Designing a minibinder for bacterial ribosomal protein uL23

The target is uL23, a protein of the large subunit of the bacterial ribosome.

Target sequence: MALKKSKNYLIKPILSEKAVGQQASNCYVFEVDKNSNKIEIGKAFKERYGIRSRKINIINIKGKKTRWGRFVGQTKNWKKAVVYLRKGDKIELAKF

Its site combines nonpolar side chains, including V29, I59, I61, W68 and F71, with lysines such as K18, K38 and K80. The 63-residue binder has two helices, a short strand and an acidic tail.

Starting binder: MSEEEFEIVVEEYFNEVVAEFIKKHGEISEEDRKEMRSFIRKQVLEAIENGDIDFDDDDDDDD

All structures and binding changes here are computed, not measured. Each variant is compared with the baseline, the best design so far, and substituted positions are always the binder's.

1. Problem: What happens with E to I at position 4 and Y to F at position 13, both in helix 1? Solution: Predicted binding is about the same, so the baseline stays. I4 packs against target Q22, which E4 only grazes, while the ring at 13 trades target I61 for T75.

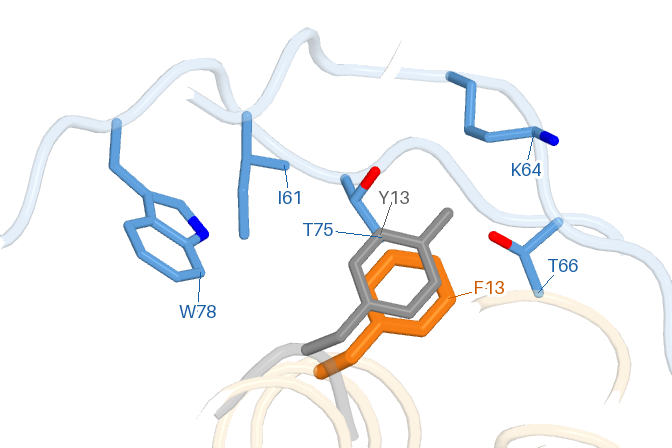
Y to F at position 13 near target I61 and T75, with the old side chain gray, the new one orange and target residues blue. In every panel, a dashed line is a polar contact in that particular model; the text follows the consensus of the predictions, so the two can differ.

2. Problem: How does the binder fare with I to F at position 8 and N to H at 15 in helix 1, plus I to Y at 53 in the strand? Solution: It is predicted to bind worse, and the baseline stays. Originally I8 rests on target Q22 and V29, and I53 on target I61. The variant cannot be placed reliably, so crowding by the larger rings is only a guess.

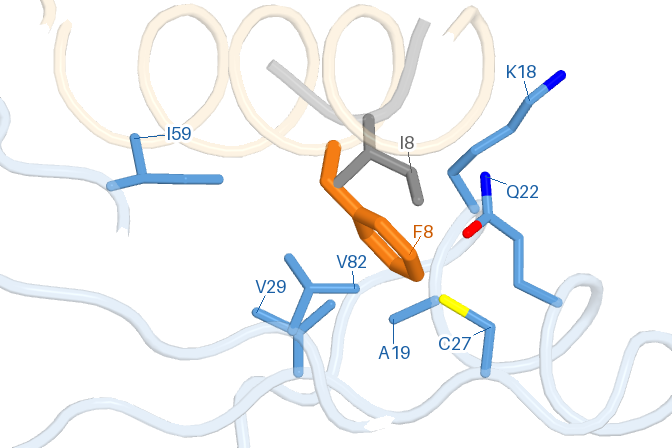
I to F at position 8 near target Q22 and V29.

3. Problem: What follows from E to Q at position 12 in helix 1, D to T at 54 in the strand and D to E at 59 in the tail? Solution: The modelled interaction gets stronger, and all three carry forward. Q12 replaces a salt bridge to target K80 with a hydrogen bond and packs on target V29. T54 keeps its backbone pairing with target N60 and adds another hydrogen bond there, while position 59 loses its salt bridge to target K55. Those bridges seem dispensable, though no single substitution can take the credit.

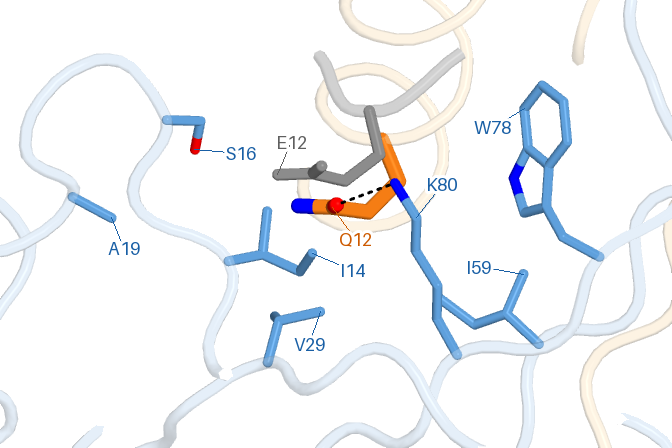
E to Q at position 12 near target V29 and K80.

4. Problem: What does E to F at position 4, early in helix 1, do alone? Solution: Predicted binding is stronger, making this the baseline. E4's hydrogen bond to target S25 gives way to a ring packed against target K18, A19, Q22, C27, V29 and V82, and the binder shifts. Covering this largely nonpolar patch probably outweighs the lost bond.

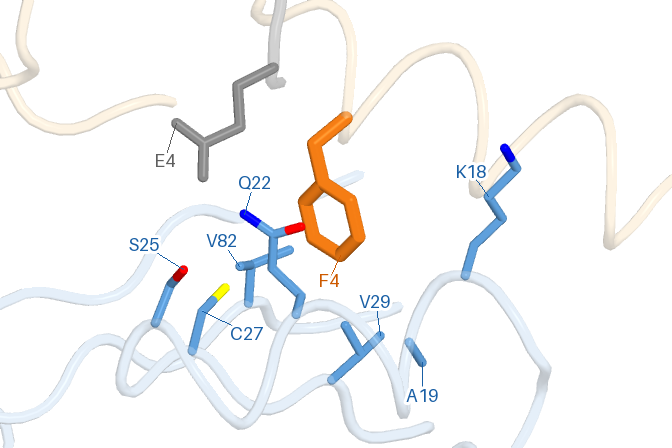
E to F at position 4 near target A19, Q22, C27 and V82.

5. Problem: What comes of D to Y at position 32 in helix 2, D to R at 56 in the strand and D to W at 57 just beyond it? Solution: The modelled interaction gets much weaker, and none is kept. Y32 adds a hydrogen bond to target W68, and W57 packs on target N57 as before. R56, however, loses the salt bridge and other contacts with target K38. A positive charge near that lysine is a plausible cause.

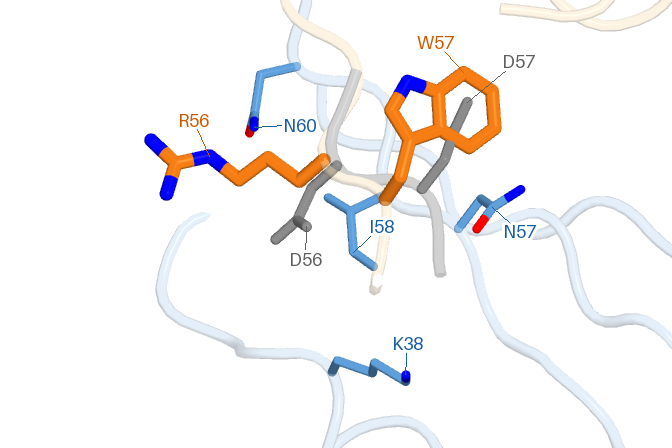
D to R at position 56 and D to W at 57 near target K38 and N57.

6. Problem: What is the effect of E to K at position 11 in helix 1? Solution: Predicted binding hardly moves, and the baseline stands. E11 hydrogen-bonds to target S16 and the backbone of target E17 and K18, whereas K11 finds no lasting partner. Binder I8 gains packing on target V29 and I59, which may compensate.

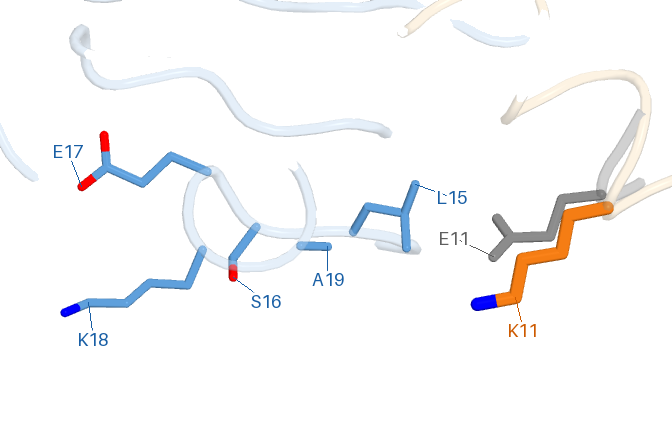
E to K at position 11 near target S16, E17 and K18.

7. Problem: How do E to M at position 16 and H to Q at 25 in helix 1 combine with Q to E at 43 in helix 2? Solution: The set is expected to hurt and is dropped. M16 still packs on target T75 and W78 but loses E16's hydrogen bonds to W78 and the target K76 backbone, a possible cause. Position 25 remains peripheral, and E43's new salt bridge to target K64 does not rescue the variant.

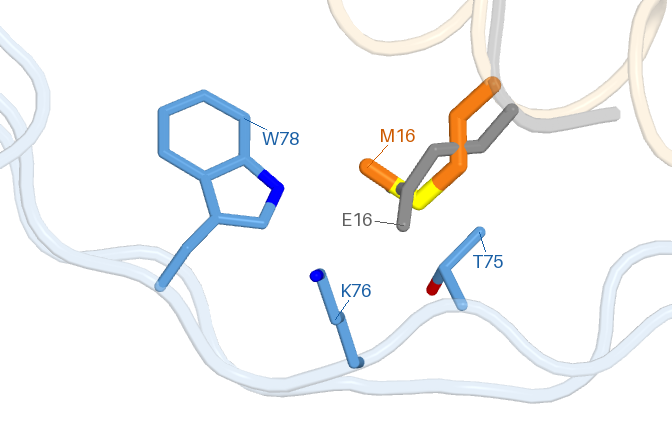
E to M at position 16 near target T75, K76 and W78.

8. Problem: What does D to N at position 56 in the strand do? Solution: Predicted binding is weaker, so D56 stays. Asparagine keeps the backbone pairing with target I58 but loses every contact with target K38, and binder D58 also loses contacts nearby. Since size barely changes, the negative charge probably matters.

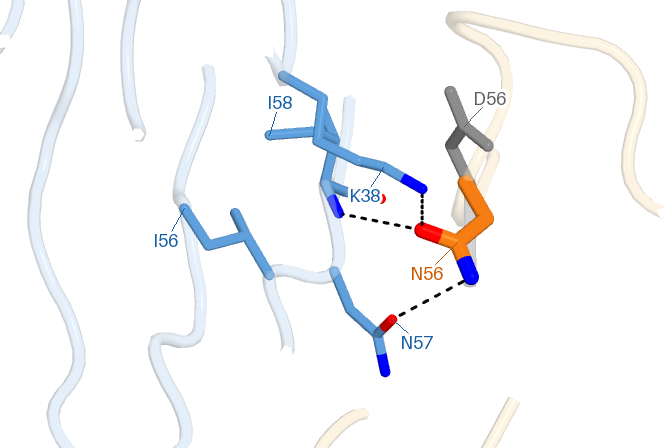
D to N at position 56 near target K38 and I58.

9. Problem: What about F to L at position 21 in helix 1? Solution: This variant is predicted to bind worse and is set aside. Both side chains touch target W68 and F71, so the contacts alone do not explain it. A flat ring may fit these aromatic partners better than a branched chain.

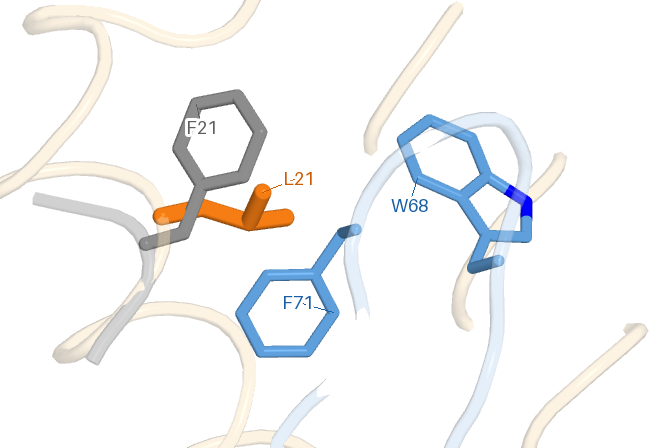
F to L at position 21 near target W68 and F71.

10. Problem: What results from E to S at position 35 in helix 2? Solution: The modelled interaction is essentially unchanged, as is the baseline. Serine keeps the packing on target W68 and adds a hydrogen bond to it, with no evident gain.

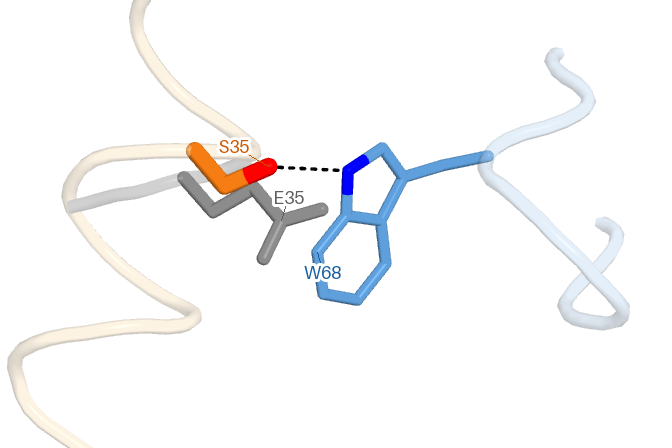
E to S at position 35 near target W68.

11. Problem: How does helix 1 respond to E to T at position 5, V to I at 9 and E to S at 20? Solution: Predicted binding weakens, and the baseline holds. T5 swaps packing on target I59 for a hydrogen bond to target Y84, and position 9 moves from target I61 to I59. The shorter S20 keeps target G73 but loses F71 and a bond to the Q74 backbone. Binder F4 also leaves target V29, so several losses may contribute.

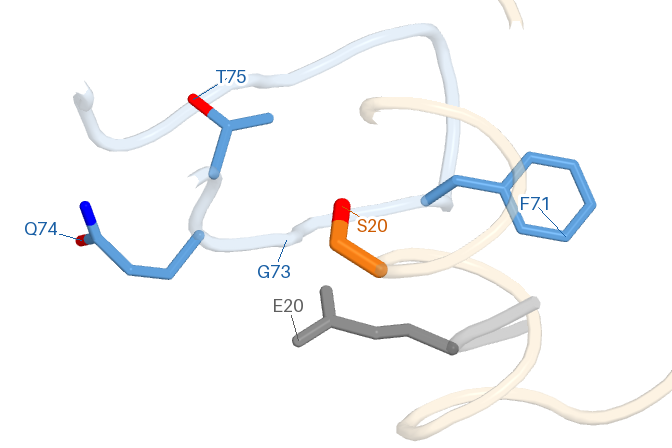
E to S at position 20 near target F71, G73 and Q74.

12. Problem: What happens with E to L at position 5 in helix 1, Q to W at 43 in helix 2 and D to W at 61 in the tail? Solution: Together they are expected to hurt greatly and are discarded. Each gains packing: L5 on target N57 and V82, W43 on target T66 and T75, and W61 on target K38 and I56. Yet the binder shifts, and its F4 loses target K18, A19 and V29. The added bulk may disturb a better fit.

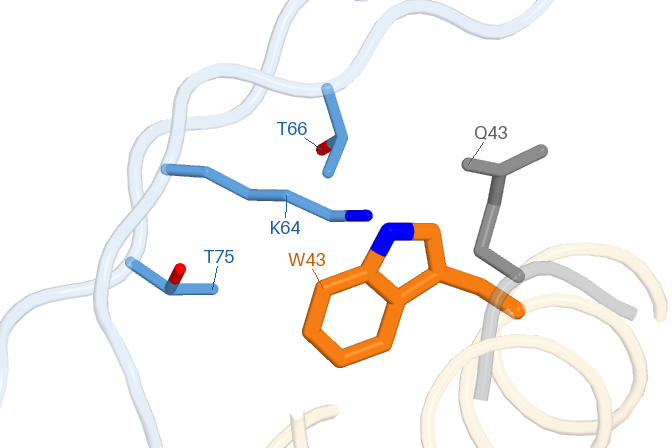
Q to W at position 43 near target K64, T66 and T75.

13. Problem: What follows from V to F at position 9, E to Y at 20 and F to M at 21, all in helix 1? Solution: Predicted binding is far weaker, leaving the baseline in place. F9 extends from target I61 to I59 and K80, but Y20 loses the bond to the target Q74 backbone and M21 leaves target W68. Binder F4 loses target K18, V29 and V82, suggesting that the helix sits less well.

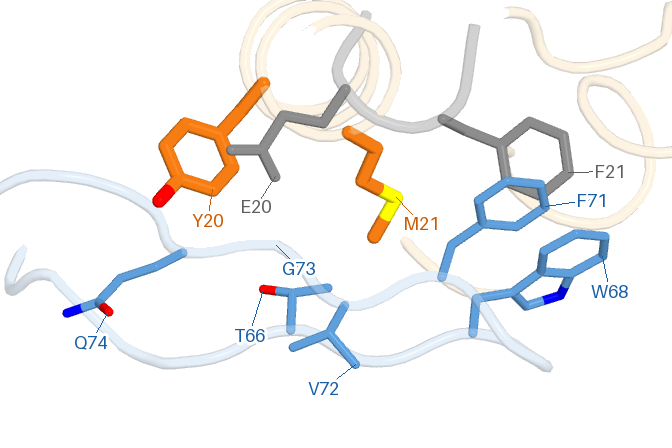
F to M at position 21 and E to Y at 20 near target F71, G73 and Q74.

14. Problem: How does the binder fare with F to V at position 21 and K to R at 24 in helix 1, plus D to R at 56 in the strand? Solution: It is predicted to bind much worse, and none carries forward. V21 keeps target F71 but loses W68, R24 gives up packing on F71, and R56 puts like charge beside target K38. The first and last echo variants 9 and 8, though their shares cannot be separated.

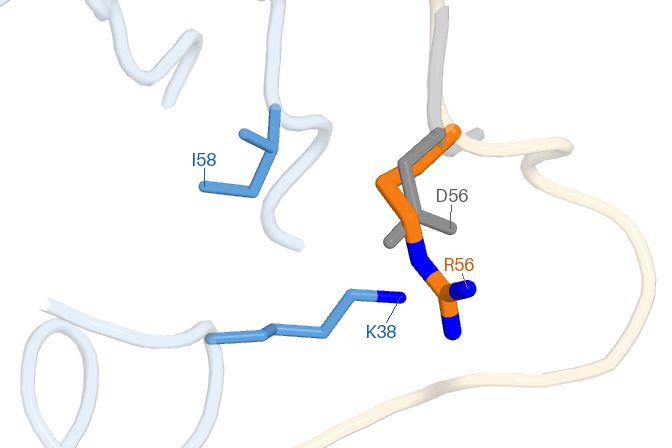
D to R at position 56 near target K38 and I58.

15. Problem: What comes of Q to M at position 43 in helix 2 and D to E at 56 in the strand? Solution: The pair is expected to help and joins the baseline. M43 gives up a hydrogen bond to target K64 and only brushes it and T66. E56 loses the salt bridge to target K38 but keeps its backbone bonds to K38 and I58, packs on I58 and hydrogen-bonds to target N60. Longer reach with the charge retained may be useful, but neither substitution is tested alone.

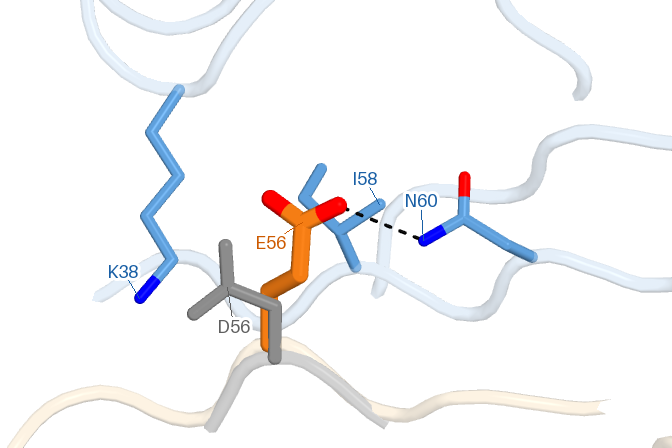
D to E at position 56 near target K38, I58 and N60.

16. Problem: What do V to L at position 17 and F to Y at 21 in helix 1 do alongside E to S at 35 in helix 2? Solution: The modelled interaction strengthens, and all three are kept. L17 adds target G73 and T75 to valine's partners, T66 and F71. Y21 keeps a ring against target W68 and F71, and S35 hydrogen-bonds to W68. Since S35 alone is neutral in variant 10, the gain probably involves position 17, 21 or both.

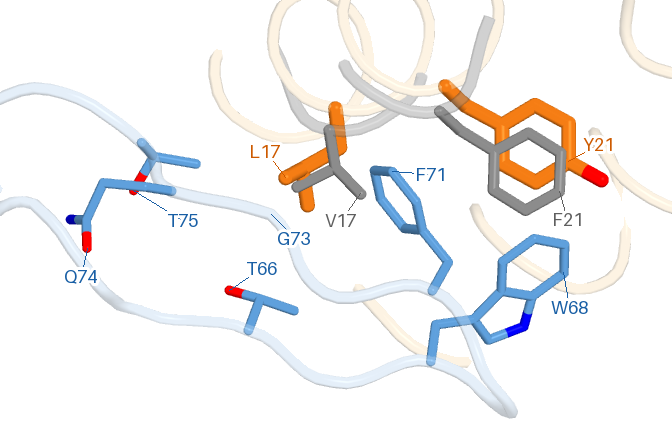
V to L at position 17 and F to Y at 21 near target T66, W68, F71 and T75.

Variant 16 is the best design overall, with a confidently modelled interface and far stronger predicted binding than the start. It carries the substitutions of variants 3, 4, 15 and 16.

Final binder: MSEFEFEIVVEQYFNELVAEYIKKHGEISEEDRKSMRSFIRKMVLEAIENGDITFEDDEDDDD

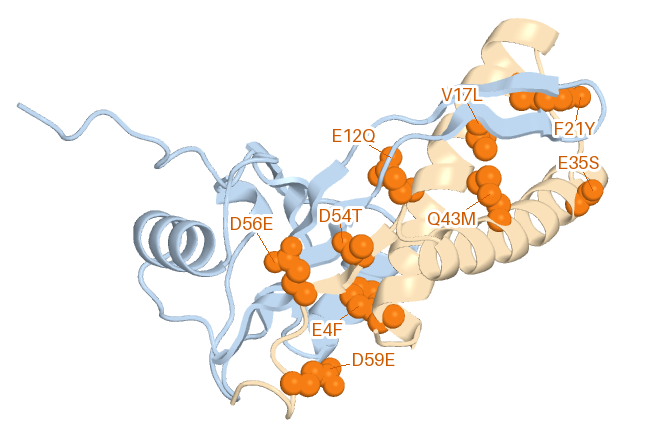
The final complex, with the target pale blue, the binder pale orange and side chains that differ from the start as orange spheres.

For this target, the predictions favor phenylalanine at binder position 4, against the patch around target A19, C27 and V82, and an aromatic ring at 21, against target W68 and F71. They also favor an acid at 56, where the binder strand pairs with the target's near K38. These three positions have support from single substitutions. Combined changes suggest leucine at 17, side chains able to hydrogen-bond at 12, 16, 20 and 54, and perhaps methionine at 43, while 11 and 35 appear tolerant. The predictions disfavor asparagine or arginine at 56, nonaromatic residues at 21, and added bulk that draws binder F4 off its patch.